The binder covered a largely helical surface of a DUF4460 domain-containing protein from Cytophagales, where acidic side chains lay among nonpolar patches and a short loop. It was a 65-residue minibinder that met the target with two helices and the loop joining them. None of the binders described here was made or assayed; their structures and binding effects are all predictions.

Target sequence: MIEPADTSGHQEGYFENRIKNYLTDYHPDLIQSQDFETHLSELTQDAITLFQAFDRAGMATYEAMERALTETLESIISPYDILKDFLLENQTFLTYATGIEDLDELDLVMHILVENTATVSALQMATTPEDVVRANKELLSGVRKTLLSINKH

Starting binder sequence: SKERKEKIKALKRELKRLHERMIRLQRLIKKLGSDKYADARRELEEKLSALQIAFAATIEKLKAA

In silico complex, binder last:
């Protein structure tokens, strides 16, 4: 339990350790990224910002810490990860339709994301079944179009 | 030409990082909608604005490469 009497440095270390453990378990791509320390630092600072907001609003310290951590971790589901999951879910069709097998390669996924940013964001933000179906259909069409435009080696 | 390919790869990686950060901040800003969180929301909005500028600048660098 972190002592409350000089808490700013202890809170930073607490959030950093909890977030690092979460990334290790659930986001190995971020752990292996050369930007890992930047990701960890940004997430830790976001958690501190949220904690300070909740604490200042009168939330009990332990509740504020857990909520700040939880909401920070929930924010980690990135457009890149959404697209990777989408590509995996549709891998058989996309490989068959386009002939491209390495759908999880970083350069390829990033190329698809840049060309389909709006539809990935729409899928990420969809809240109704109708919007989810529409966003999935539009993203599949856009991904297929991007992949067909790529000349293979 | 290898130097150009490595520059393009680095710019695409930076775009991914900036875009992911922007989406994360947008989610957090939405969760801080109450007036009692106004100062924290403003801090995140300022960070988001800076990221939008950096993202646009990185796109221009990629177009020029």
């Amino acid at each position: 339990m972190i002592e409350p009497a000089d808490t700013s440095g202890h809170q930073e270390g607490y959030f950093e350790n909890r977030i690092k453990n979460y990334l290790t378990d659930y986001h190995p791509d971020l752990i292996q990224s050369q930007d890992f320390e930047t990701h960890l630092s940004e997430l830790t600072q976001d958690a501190i910002t949220l904690f300070q907001a909740f604490d200042r609003a009168g939330m009990a310290t332990y509740e504020a810490m857990e909520r700040a951590l939880t909401e920070t971790l929930e924010s980690i589901i990135s457009p890149y990860d959404i697209l990777k999951d989408f590509l995996l879910e549709n891998q058989t069709f996309l490989t068959y339709a386009t002939g491209i097998e390495d759908l999880d390669e970083l350069d390829l996924v990033m190329h698809i994301l840049v060309e389909n940013t709006a539809t990935v964001s729409a899928l990420q933000m969809a809240t109704t079944p109708e919007d989810v179906v529409r966003a999935n259909k539009e993203l599949l069409s856009g991904v297929r179009k991007t992949l067909l435009s790529i000349n293979k080696h | 030409s290898k130097e150009r390919k490595e520059k393009i790869k680095a710019l695409k990686r930076e775009l991914k990082r900036l875009h992911e950060r922007m989406i994360r901040l947008q989610r957090l800003i939405k969760k801080l909608g109450s007036d009692k969180y106004a100062d924290a929301r403003r801090e995140l909005e300022e960070k988001l604005s800076a990221l939008q500028i950096a993202f646009a600048a990185t796109i221009e660098k990629l177009k020029a490469a």

Design 1 introduced L15W in the first helix and Y37I in the loop, and predicted affinity decreased relative to the starting binder. Leu15 had only grazed target Met110, whereas Tyr37 had rested on target Ala53, Phe54 and Ala57. Isoleucine may have covered that nonpolar patch less well, but the complex could not be modelled reliably.

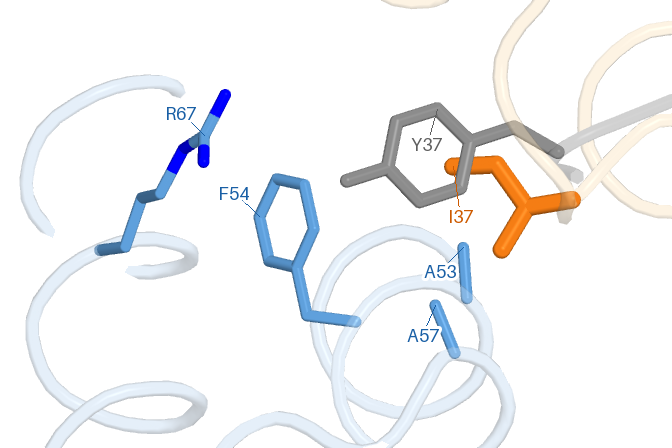
Y37I, overlaid on the earlier pose near target Ala53, Phe54 and Ala57, with the old side chain gray, the new one orange and target residues blue. Each close-up shows one of several predicted models, with close polar atoms joined by dashes; only those that persist from model to model count as bonds in the text.

Design 2, with L32V in the loop and E43Q in the second helix, was expected to be a weaker binder. Leu32 had lain against target Leu50 and Phe54, while Glu43 hardly reached target Thr49. The new pose was uncertain, so the shorter reach of valine was only a possible cause.

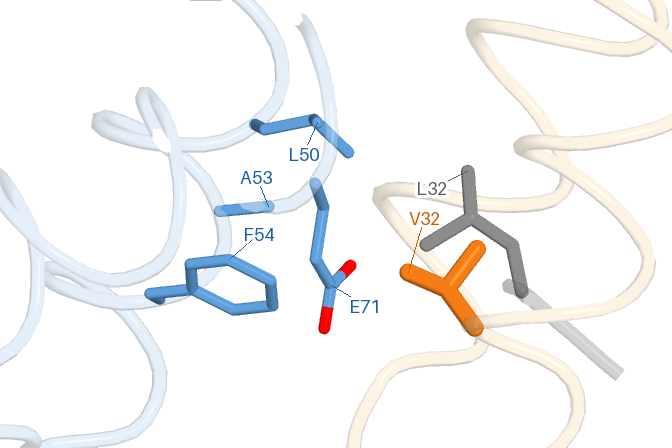
L32V beside target Leu50 and Phe54.

Design 3 combined K9R and R21K in the first helix and was predicted to bind more weakly. Lys9 had lacked a persistent contact, and Arg21 had formed salt bridges with target Glu42 and Asp46. Both changes preserved charge, and without a dependable pose the decline went unexplained.

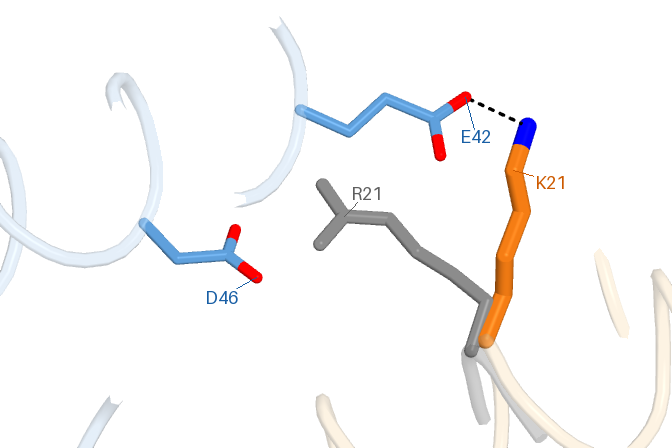
R21K beside target Glu42 and Asp46.

With K9H and Y37V, design 4 decreased in predicted affinity. Its placement was also uncertain, although a small branched residue had again replaced the ring that covered the patch around target Phe54.

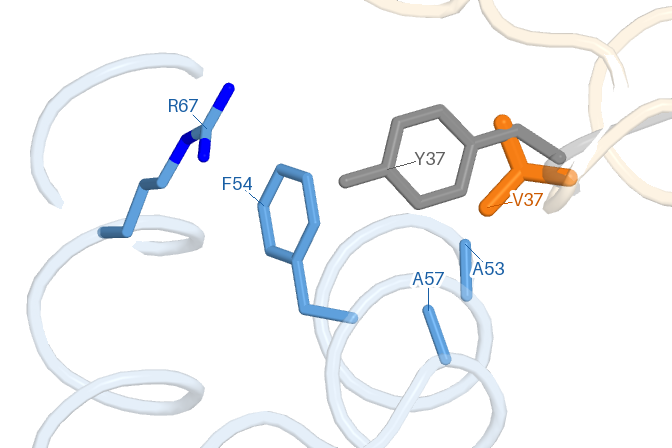
Y37V, overlaid on the earlier pose near target Ala53, Phe54 and Ala57.

Design 5 paired R21V with E43Q and was expected to be a weaker binder. Valine could not form the salt bridges of Arg21, but no reliable pose emerged to show whether that mattered. The starting binder remained the working design.

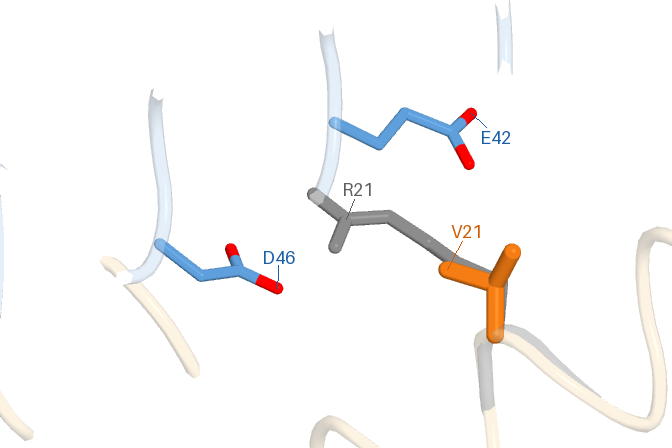
R21V, overlaid on the earlier pose near target Glu42 and Asp46.

Design 6 placed K12Y and I23F in the first helix, and predicted affinity increased greatly. Lys12 had just brushed target Met110, whereas tyrosine lay across Leu106, Asp107 and Met110. Phe23 kept the isoleucine's contact with target Pro79 and added Ile77 and Ser121. The rings probably buried more surface, outweighing contacts lost by binder Arg17 and Leu28, though their separate contributions were unknown. Both changes entered the working design.

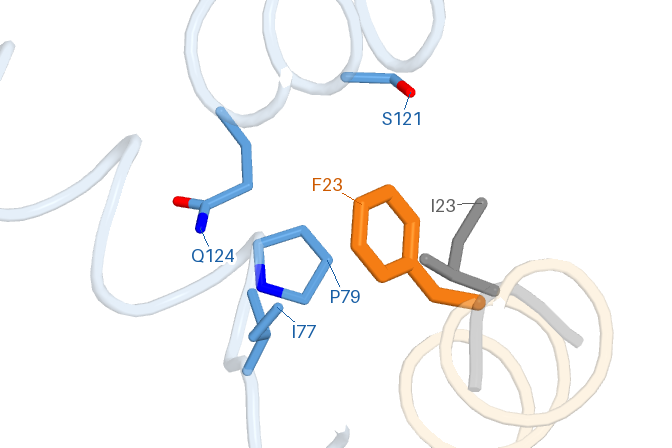
I23F beside target Ile77, Pro79 and Ser121.

Design 7 added L15V and L32M and was predicted to bind much more weakly than the new working design. Val15 retained the contact with target Met110, but Met32 touched only Phe54, where leucine had also reached Leu50. Poorer filling of this hydrophobic patch may have contributed.

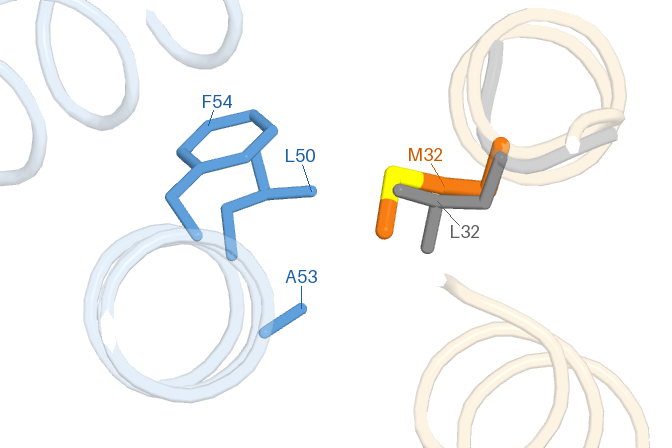
L32M beside target Leu50 and Phe54.

For design 8, carrying K16E in the first helix and L44Y in the second, predicted affinity decreased sharply. Glu16 still lay on target Tyr80 and Met110 and also reached Leu106, while Tyr44 stayed on Thr49. Elsewhere, binder Glu20 lost its hydrogen bond to target Ser78, and Phe23 and Arg27 each lost a contact. Reversing the charge near an acidic stretch of the target may have unsettled the helix.

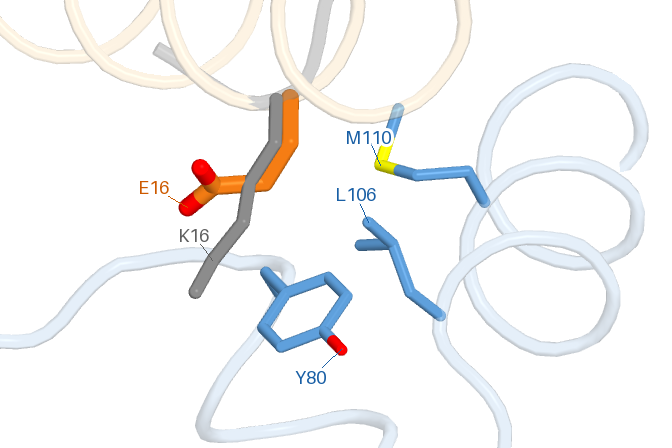
K16E beside target Tyr80, Leu106 and Met110.

Design 9, with F23T and L25R in the first helix, left predicted affinity about the same. Thr23 held target Ile77 and Pro79 but not Ser121, and Arg25 formed a salt bridge with target Asp46, which leucine had scarcely touched. Either this bridge offset the loss of the ring, or Tyr12 had supplied much of the earlier gain. Neither change was kept.

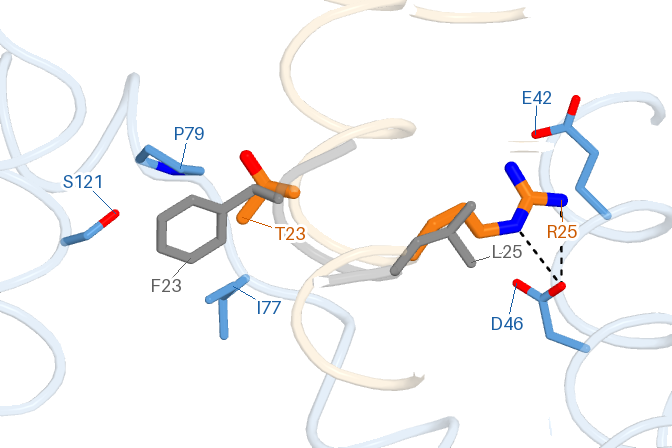
F23T and L25R near target Asp46, Ile77, Pro79 and Ser121.

Design 10 carried H19A and E20D in the first helix and was expected to be a stronger binder. Ala19 gave up the histidine's hydrogen bond to target Thr117 and most of its contact with Pro79 and Leu113. Asp20 touched target Ser78 without the former hydrogen bond. However, binder Phe23 now reached target Thr117 and Val120, and Arg27 bonded to the backbone of Glu74. The smaller side chains may have let their neighbours settle more closely, and both joined the working design.

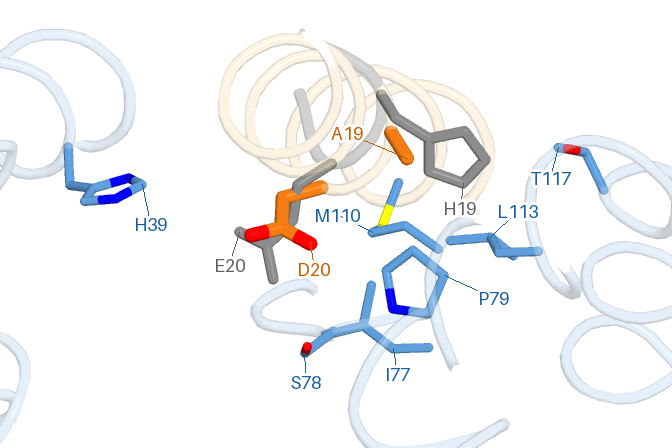
E20D and H19A near target Ser78, Pro79, Leu113 and Thr117.

With Y12F and L44I, design 11 was predicted to bind about as tightly as the updated working design, which was retained. Phe12 covered target Leu106, Asp107, Met110 and His111 as tyrosine had, and Ile44 stayed on Thr49. The tyrosine hydroxyl therefore appeared dispensable.

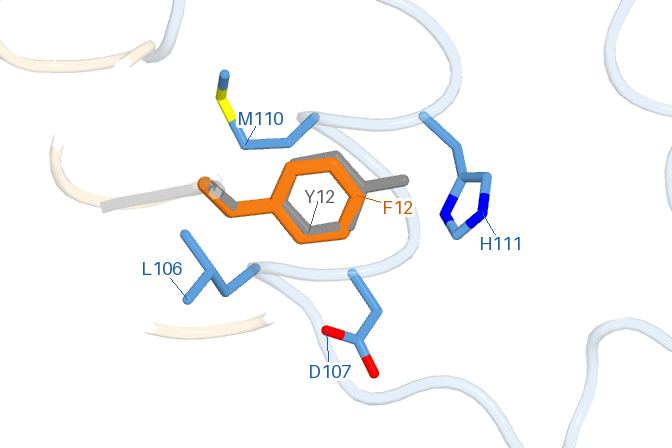
Y12F beside target Leu106, Asp107, Met110 and His111.

Design 12 introduced K16F and R17K and was expected to be a far weaker binder. Lys16 had lain along target Tyr80 and Met110, while Arg17 had made only a marginal contact with Asp35. Losing the flexible, charged lysine was the likelier cause, although the new pose was too uncertain to confirm it.

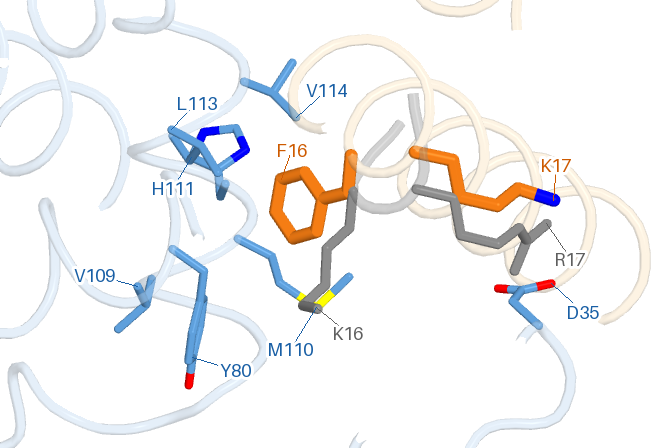
K16F and R17K near target Asp35, Tyr80 and Met110.

Design 13 combined R21D and R27K with little effect on predicted affinity. Asp21 lost the salt bridge to target Glu42, and Lys27 stayed on Ser75 and Ile77 without the arginine's hydrogen bonds to Glu74 and Gln124. A new bridge from binder Lys47 to target Asp46 may have compensated. Arg21 thus appeared nonessential here, cautioning against blaming its replacement alone for designs 3 and 5.

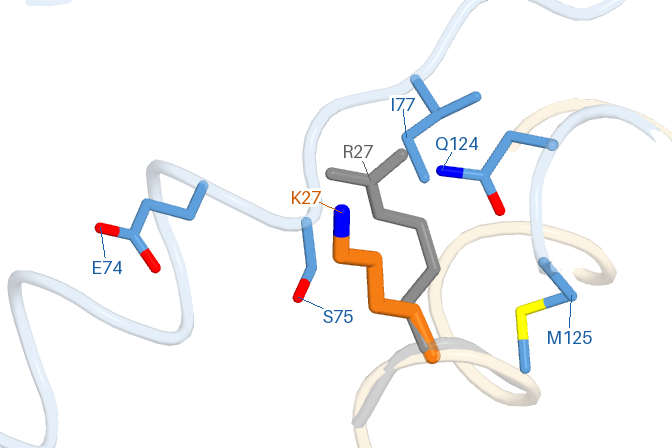
R27K beside target Glu74, Ser75, Ile77 and Gln124.

Design 14, with Q26F in the first helix and Y37F in the loop, was predicted to bind more weakly. Phe26 traded a hydrogen bond to target Ser121 for contact with Met125, and binder Arg27 lost its bond to target Gln124. Phe37 kept the tyrosine's contacts, pointing toward the lost polar bonds, although a role for the hydroxyl could not be excluded.

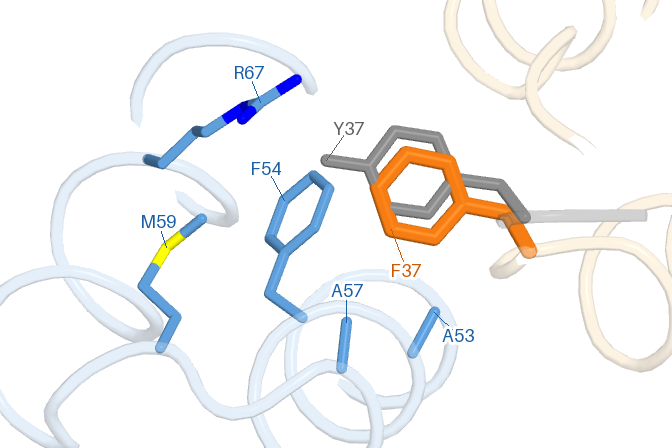
Y37F beside target Ala53, Phe54 and Ala57.

In design 15, R27K and L44F left predicted affinity essentially unchanged. Lys27 kept only the hydrogen bond to the backbone of target Glu74, while Phe44 spread from target Thr49 onto Asp46 and Leu50. The losses and gains may have balanced.

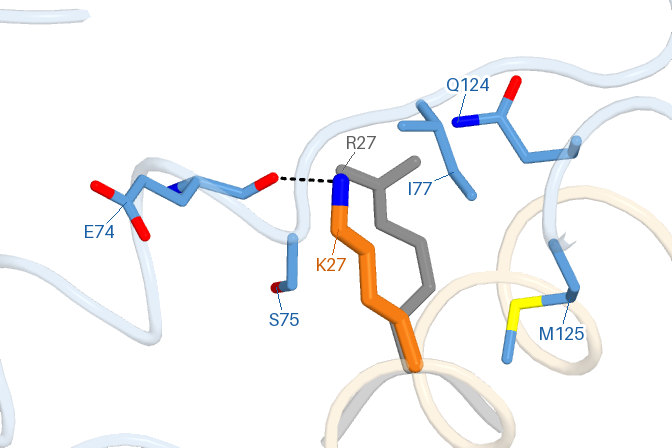
R27K beside target Glu74, Ser75, Ile77 and Gln124.

Design 16, with K31A and E43K, was expected to be a comparable binder. Ala31 still touched target Glu71 but lost the salt bridge to Glu74, and residue 43 of the binder remained peripheral. That bridge was apparently replaceable, perhaps because binder Lys47 paired with target Asp46 and Leu28 regained Leu50. The working design stayed as it was.

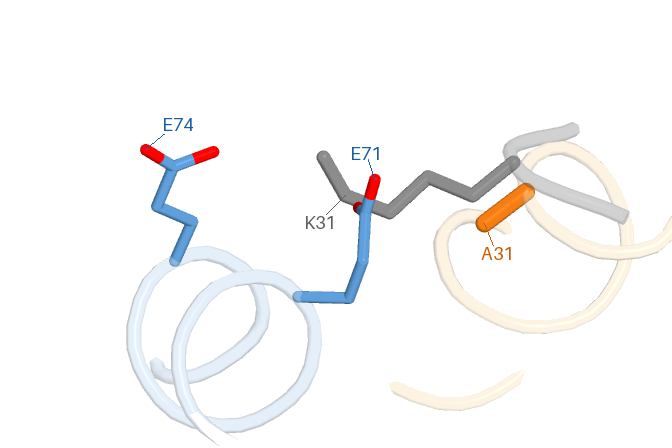
K31A beside target Glu71 and Glu74.

Design 17 joined K16T to Y37F, and predicted affinity decreased greatly. No trustworthy pose was obtained. Because Y37F had accompanied a smaller decline in design 14, removing Lys16 from target Tyr80 and Met110 was the more probable source of the larger loss.

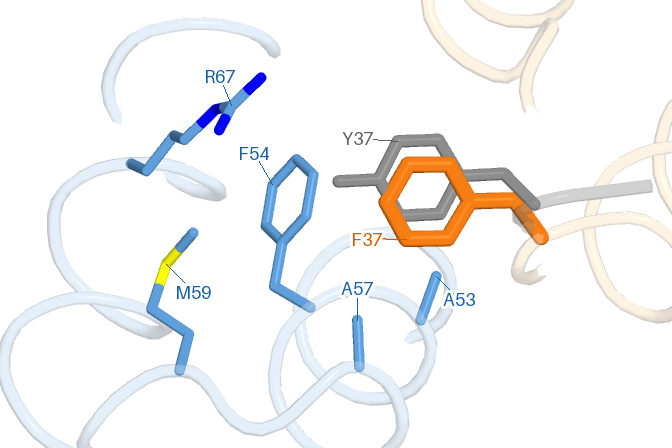
Y37F beside target Ala53, Phe54 and Ala57.

Design 18 altered the loop with L32F and Y37I and was predicted to bind more weakly. Phe32 kept target Leu50 and Phe54 and added Glu71, but Ile37 touched only Phe54, leaving Ala53 and Ala57. Binder Arg27 and Leu28 also lost contacts, suggesting that the reshaped loop disturbed the adjoining helix.

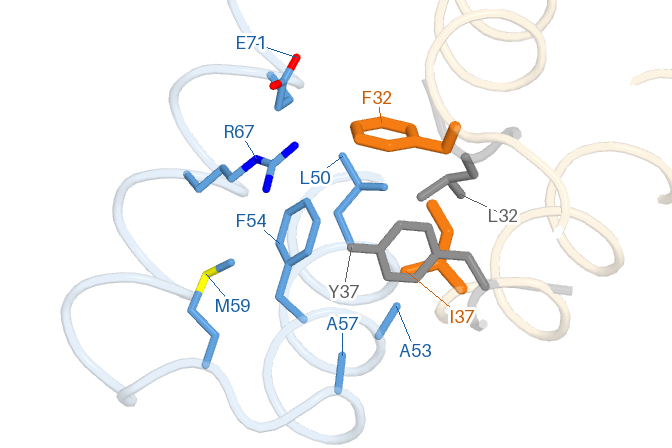
L32F and Y37I near target Leu50, Ala53, Phe54 and Ala57.

Design 10 was the best overall. With K12Y, H19A, E20D and I23F, it had a confidently modelled interface and was predicted to bind much more tightly than the starting binder.

Final binder sequence: SKERKEKIKALYRELKRLADRMFRLQRLIKKLGSDKYADARRELEEKLSALQIAFAATIEKLKAA

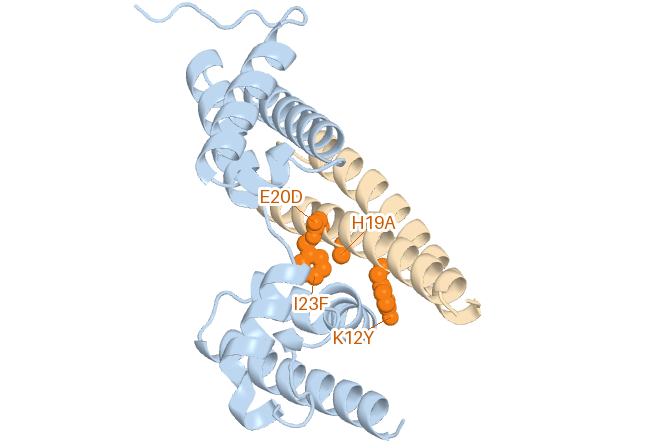
The final complex, with the target pale blue, the binder pale orange and side chains differing from the start as orange spheres.

The predictions favored a first helix with an aromatic residue at binder position 12, over target Leu106 and Met110, and lysine at 16, along Tyr80 and Met110. They also favored small residues at binder positions 19 and 20 beside Phe23, which covered target Pro79, Thr117 and Val120, although threonine at 23 had been tolerated alongside Arg25. In the binder loop, Leu32 and Tyr37 best suited the nonpolar patch from target Leu50 to Ala57. Binder Gln26 supplied a hydrogen bond to target Ser121, and Arg24, which was never varied, paired with Glu42 and Asp46. Binder positions 21, 27, 31, 43 and 44 accepted some substitutions.

Because changes always came in pairs, these assignments remained inferences. The predictions argued most strongly against replacing Lys16, and also against altering Leu32 or Tyr37, since every design that did so was expected to be a weaker binder.